The target is a bacterial rRNA methyltransferase.

Target sequence: MPEPSVAQVVAGARTVAVLEGVNDHENLGSIFRNAAGLSVDAVVFGTGCADPLYRRAVRVSMGHALLVPYARAADWPTELMTLKESGFRLLAMTPHGNACKLPEAIAAVSHERIALLVGAEGPGLTAAALWISDVRVRIPMSRGTDSLNVATAAALAFYERTRSGHHIGPGT

Starting minibinder sequence: MSFYEKIYKELGGPKQAIKILELVDKNNPERLEEIKRELEERKDDEEAFLKVFKKAVDEKYKQ

In silico complex, binder last:
């Protein structure tokens, strides 16, 4: 069976998760499970991500989550341009202090199609991914805590998106 | 390595940098066309190209 293209997978999507450098299979599995549970319509794999169908030990957490359509980008970071051309606003998750806070960032684009970009733990999103994105977004943290587990950060972004009422558009 | 140099390297060269700039900076089309012209004129001189590219990155990233 041929692998679907990014364009095919995102065609009807209003909320997409875009992963860059997510190479930990537990984090990948958690992201897919939470995407399924929190109405994320598709997942796009950028460079450096783990194979979502690998290893038996992760299979259980991935089995139901793999109902979320996904595609691997053919060229990176060029595929981010394809998403922008398709009408997605790109929101890049980052701990940088000058980034927009998650609730405000989501509220500002509540009626638009969005792609939530999530990067590797440690280095985060690449400079190109951050620059290409429309909004840099941070989760407000108490006491200067500098980062969350990547799957946890993604889940918070997915949940905030569901709270925004983006499903009020033409199909709901 | 600076932020704009990392971006340039990740994009893979001057042609890709110019192409992506068109999609990133849509707020001021006259300024964008001026920057594109300056970059095209300098695509064979990497140091000069990067000086102009830095300005484009800084303008977009600070907004």
């Amino acid at each position: 069976m041929p692998e679907p293209s990014v364009a095919q997978v995102v065609a009807g999507a209003r909320t997409v998760a875009v992963l860059e450098g997510v190479n930990d299979h537990e984090n990948l599995g958690s992201i897919f499970r939470n995407a399924a549970g929190l109405s994320v319509d598709a997942v796009v794999f950028g460079t450096g991500c783990a194979d979502p169908l690998y290893r038996r030990a992760v299979r259980v957490s991935m089995g139901h989550a793999l109902l979320v359509p996904y595609a691997r980008a053919a060229d990176w970071p060029t595929e981010l341009m394809t998403l922008k051309e398709s009408g997605f606003r790109l929101l890049a998750m980052t701990p940088h202090g000058n980034a927009c806070k998650l609730p405000e960032a989501i509220a500002a684009v509540s009626h638009e199609r969005i792609a939530l970009l999530v990067g590797a733990e440690g280095p985060g999103l690449t400079a190109a991914a951050l620059w290409i994105s429309d909004v840099r977004v941070r989760i407000p943290m108490s006491r200067g805590t500098d980062s969350l587990n990547v799957a946890t950060a993604a889940a918070l972004a997915f949940y905030e998106r569901t709270r925004s009422g983006h499903h009020i558009g033409p199909g709901t | 390595m600076s932020f704009y140099e990392k971006i340039y390297k990740e994009l893979g060269g001057p042609k890709q940098a110019i192409k992506i700039l068109e999609l990133v900076d849509k707020n001021n089309p006259e300024r964008l066309e001026e920057i594109k012209r300056e970059l095209e004129e300098r695509k064979d001189d990497e140091e000069a190209f990067l000086k102009v590219f830095k300005k484009a990155v800084d303008e977009k990233y600070k907004q």

Every structure and outcome here is a model's prediction, plausible but unverified by experiment.

## Candidate 1: I20W

For this binder, I20W is predicted to hinder binding. It puts a much bulkier side chain on helix 2, but neither version settles convincingly on the target, so contacts can't tell us why. The start remains our parent, meaning the best design so far.

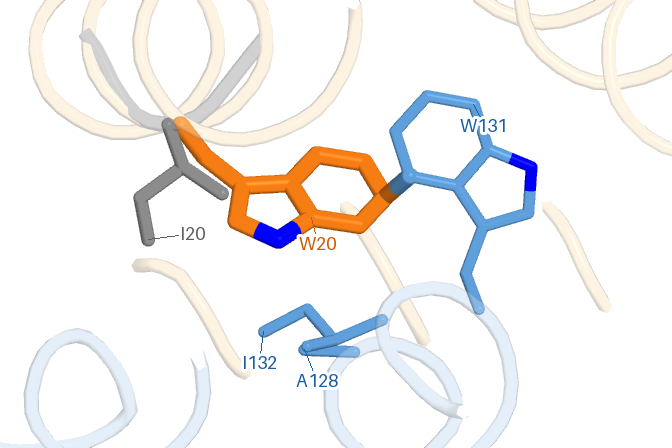
I20W near target Ala128, Trp131 and Ile132, with the old binder laid onto the new pose (old side chain gray, new orange, target residues blue). These views use one predicted model apiece and draw its polar contacts as dashes; only those that persist from model to model count as bonds in the text.

## Candidate 2: E10L

After E10L, we expect the binder to hold the target more loosely than the parent does. Helix 1 loses a negative charge, but again we have no reliable contacts to read. We keep the parent.

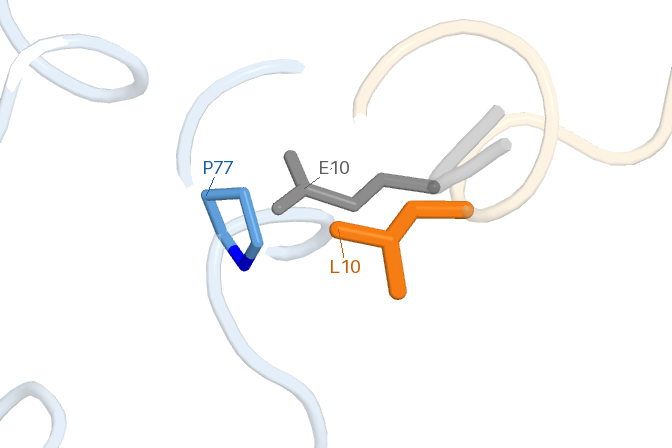
E10L near target Pro77, with the old binder laid onto the new pose.

## Candidate 3: Y61M

If the binder undergoes Y61M, its complex is predicted to form more readily. Now we get a well-defined complex, with Met61 on helix 4 resting against the target's Trp131. Perhaps flexible methionine fits beside that ring more easily than tyrosine does. This becomes our parent.

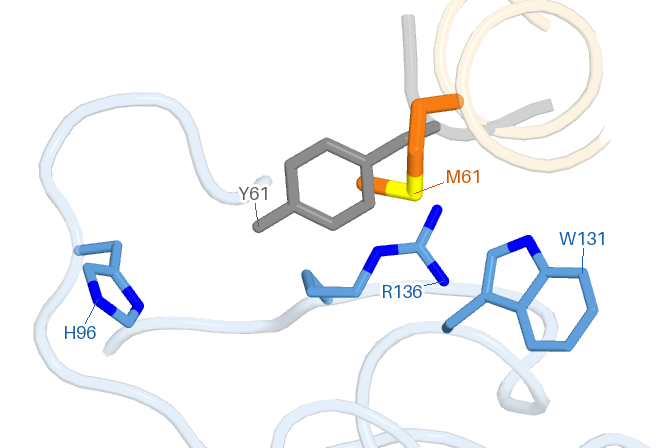
Y61M with target His96, Trp131 and Arg136.

## Candidate 4: E10L/L23E

The E10L/L23E variant shows sharply reduced predicted binding. In the parent, Glu10 lies against target Thr126 and hydrogen-bonds to the backbone of Ala127 and Ala128, which leucine's side chain cannot do. Binder Leu23 touches target Met81 and Glu85, so a glutamate there could be repelled. The variant has no dependable placement, and either mutation could be responsible.

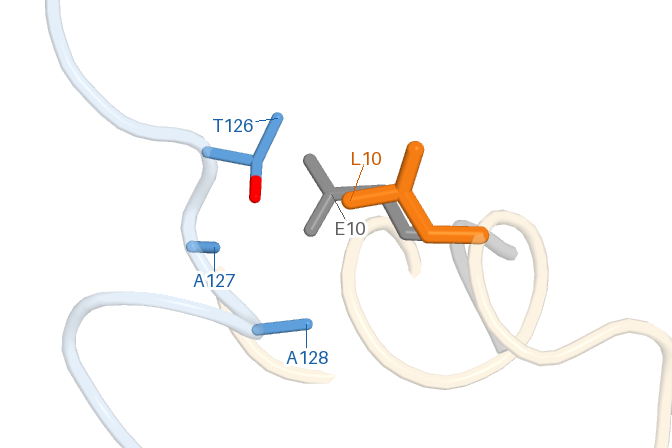
E10L with target Thr126, Ala127 and Ala128, the variant overlaid on the parent's pose.

## Candidate 5: I7L

Honestly, the I7L mutant looks like a step backward in the model. Ile7, on binder helix 1, nestles against target Ala127, Ala128 and Trp131. Leucine is just as large and similarly greasy, yet the docking becomes uncertain, which suggests that the position of the branch matters.

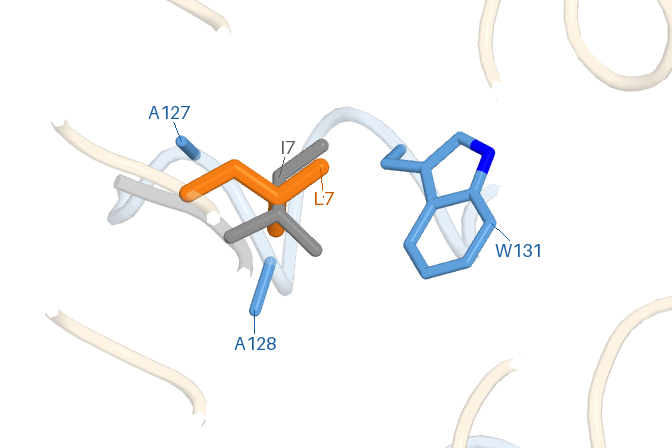
I7L beside target Ala127, Ala128 and Trp131.

## Candidate 6: L21K/L23K

Swapping in L21K/L23K is expected to leave a much weaker binder. On our helix 2, Leu21 meets target Trp131, while Leu23 meets target Met81 and Glu85. With both lysines, no clear binding mode survives. Charge probably suits this largely nonpolar patch poorly, though we can't separate the two mutations.

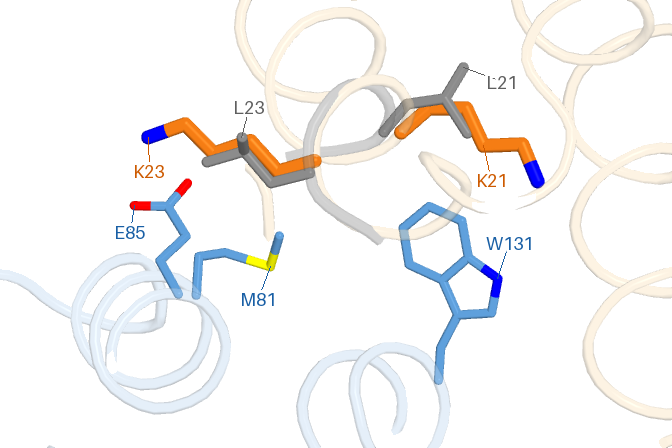
L21K/L23K with target Met81, Glu85 and Trp131.

## Candidate 7: A56Y

For this binder, A56Y hinders modelled binding. Ala56, on our helix 4, makes no lasting target contact, yet tyrosine leaves the complex poorly defined. The large ring may crowd its neighbours, but the contacts don't settle that.

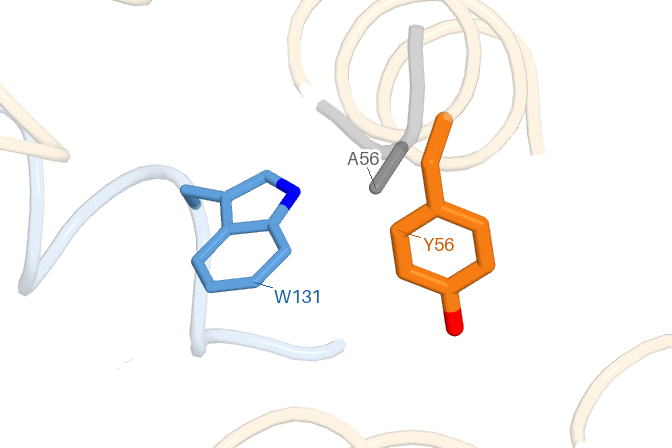
A56Y near target Trp131.

## Candidate 8: M61E

After M61E, the binder is predicted to hold on more tightly than the parent. Glutamate keeps the contact with target Trp131 and adds a salt bridge to target Arg136, a likely source of the gain. Next door, binder Lys60 loses a hydrogen bond to the backbone of target Ser133, and trades one like-charged target neighbour, Arg136, for another, Lys84. We carry Glu61 forward.

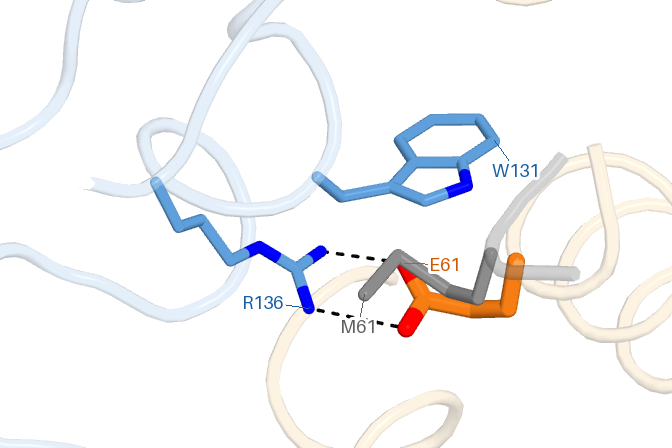
M61E with target Trp131 and Arg136.

## Candidate 9: I7N

With I7N, we expect the complex to form far less readily. Binder Ile7 offers a nonpolar surface to target Ala127, Ala128 and Trp131, and with asparagine the model can't place the binder reliably. A polar amide is presumably costly to bury there.

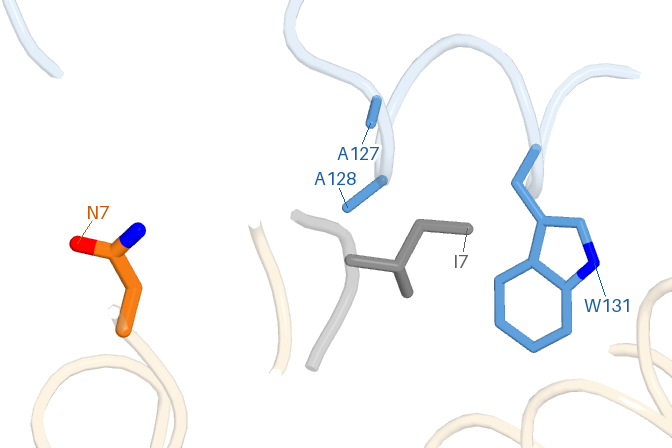
I7N with target Ala127, Ala128 and Trp131, the variant overlaid on the parent's pose.

## Candidate 10: I20T/K26R

The I20T/K26R variant shows greatly improved computed binding. On our helix 2, Ile20 touches target Thr78, Trp131 and Ile132. Threonine exchanges Thr78 for Met81, keeps the other two, and hydrogen-bonds to Trp131. In a binder loop, Lys26 only grazes target Glu85, and arginine finds no regular partner.

Look at the neighbours, too. Binder Lys19 now reaches target Met81, and binder Leu23 meets target Lys84, hydrogen-bonding through its own backbone. Meanwhile, binder Ile7, Leu11 and Val24 let go of target Ala128, Pro77 and Met81, respectively.

Threonine's small size and hydroxyl make a tempting explanation, but neither mutation is tested alone. Both go into the new parent.

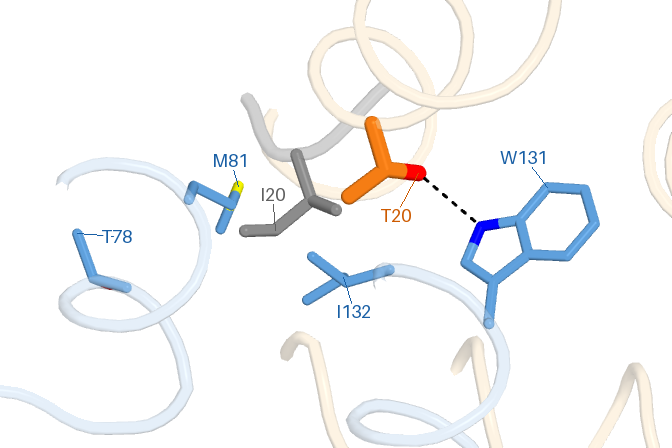
I20T among target Thr78, Met81, Trp131 and Ile132.

## Candidate 11: I7F/L21Y

Frankly, the I7F/L21Y mutant looks like a big step backward in the predictions. Binder Ile7 and Leu21 both lean on target Trp131, with Ile7 also touching target Ala127. The variant finds no convincing arrangement. Two aromatic rings may overfill that space, although either alone might do the damage.

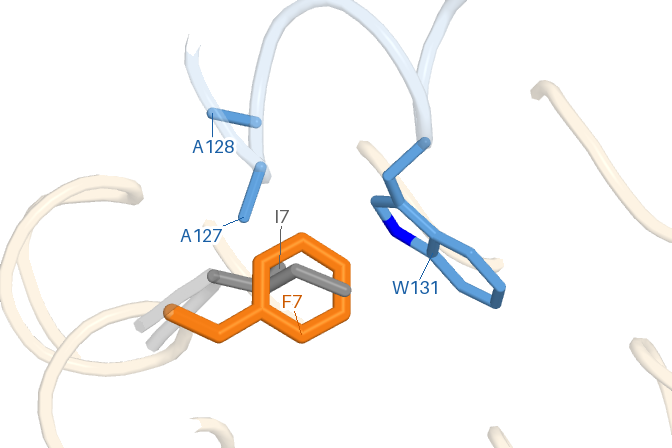
I7F with target Ala127, Ala128 and Trp131, the variant overlaid on the parent's pose.

## Candidate 12: A56T

Swapping in A56T is predicted to leave about as good a binder. Neither side chain consistently reaches the target, which may be why this modest change is tolerated, even though binder Leu21 slips off target Trp131. We stay with alanine.

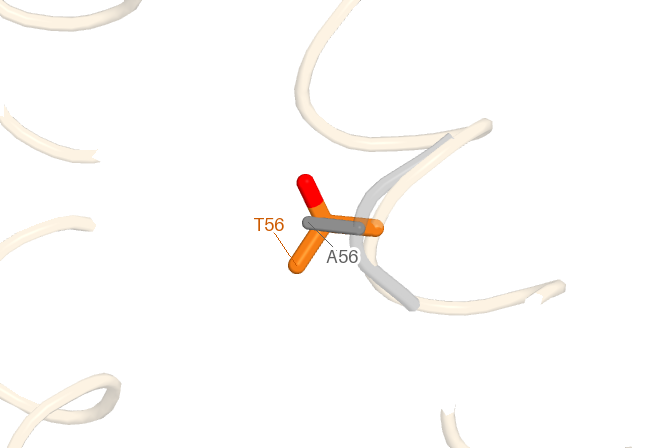
A56T, with no target residue close enough to draw.

## Candidate 13: A56F/V57M

For this binder, A56F/V57M severely hinders predicted binding. On helix 4, phenylalanine newly reaches target Trp131, and methionine keeps valine's contact with it. But binder Phe3, Thr20 and Leu21 lose target Leu130, Ile132 and Trp131, respectively. The combined bulk seems to buy a local contact at the expense of the wider fit.

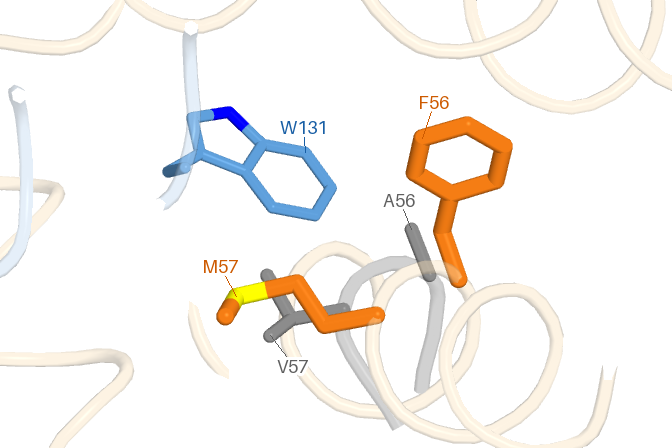
A56F/V57M beside target Trp131.

## Candidate 14: F3L

After F3L, the modelled binder holds on more loosely than the parent. Phe3, early in our helix 1, covers target Ala127 and Leu130, whereas leucine just brushes Ala127. Binder Glu10 also loses its packing against target Ala128, though binder Gln16 picks up target Met81. Leucine apparently lacks the ring's reach.

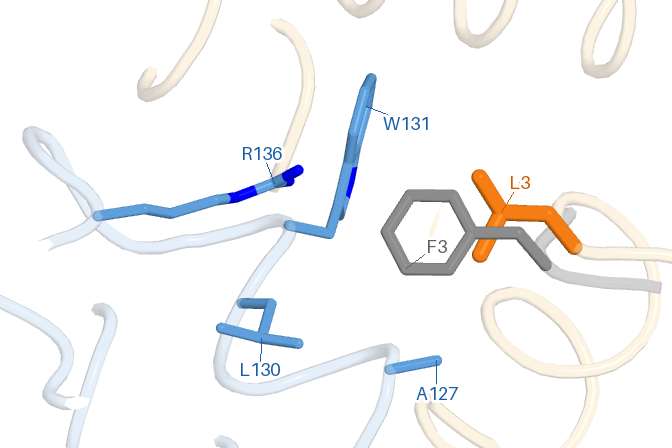
F3L with target Ala127, Leu130, Trp131 and Arg136.

## Candidate 15: F3M

If the binder undergoes F3M, its complex is expected to form much less readily. Methionine likewise misses target Leu130 and hardly meets Ala127. Binder Ile7 and Phe53 gain contacts with target Ala128 and Trp131, respectively, but binder Lys6 and Lys19 lose theirs with target Ala127 and Met81, and our Thr20 loses its hydrogen bond. Both replacements suggest this position needs a broad, flat ring.

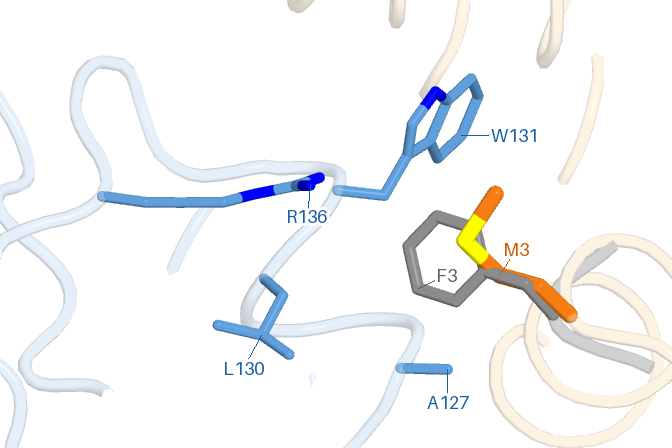
F3M with target Ala127, Leu130, Trp131 and Arg136.

## Candidate 16: L11R

The L11R variant shows greatly reduced binding in the model. Leu11, on our helix 1, sits against target Ala128, and with arginine the binder's placement becomes unreliable. A long, charged side chain probably fits badly against that small nonpolar spot. The parent stands.

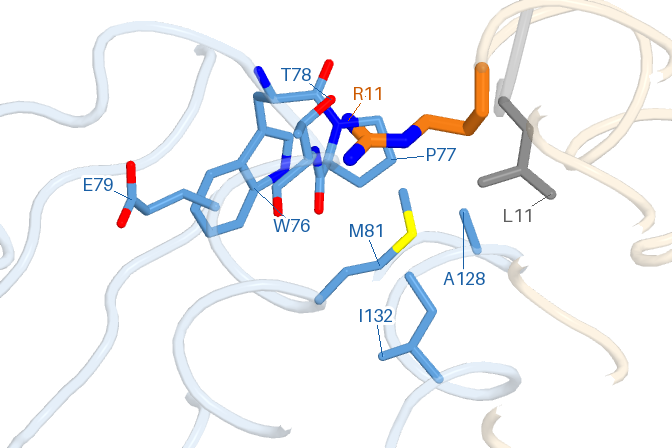
L11R with target Trp76, Pro77, Thr78, Glu79, Met81, Ala128 and Ile132, the variant overlaid on the parent's pose.

## What this target wants

Our top-ranked design is candidate 10, which carries I20T/K26R/Y61E relative to the start and is predicted to bind far better.

Final sequence: MSFYEKIYKELGGPKQAIKTLELVDRNNPERLEEIKRELEERKDDEEAFLKVFKKAVDEKEKQ

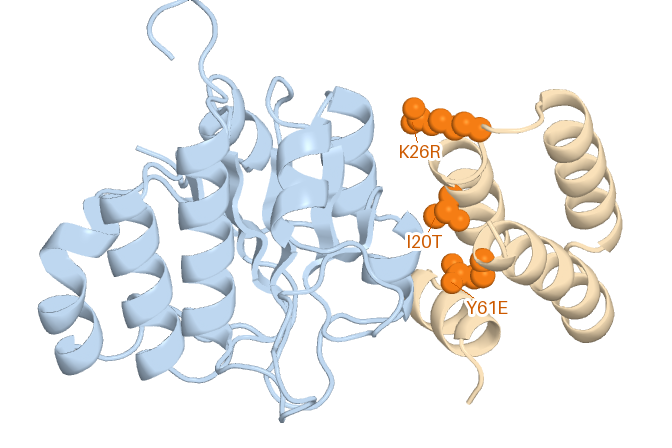
The whole final complex, target pale blue and binder pale orange, with side chains that differ from the start as orange spheres.

So what do the predictions favor? First, surround target Trp131 with aliphatic side chains, here binder Ile7, Leu21, Val24 and Val57, joined by Lys60. Extend that surface with an aromatic Phe3 against target Ala127 and Leu130, Leu11 against target Ala128, and Leu23 against target Met81, Lys84 and Glu85.

Second, give polar groups a partner. Binder Glu10 hydrogen-bonds to the target backbone at Ala127 and Ala128, and Glu61 pairs with target Arg136. Binder Thr20, favored together with Arg26, hydrogen-bonds to target Trp131.

Finally, the predictions argue against reshaping binder Ile7, removing the ring at position 3, putting arginine at 11 or adding a large ring at 56. They also disfavor charges at binder positions 21 and 23, though that evidence comes only from paired mutations.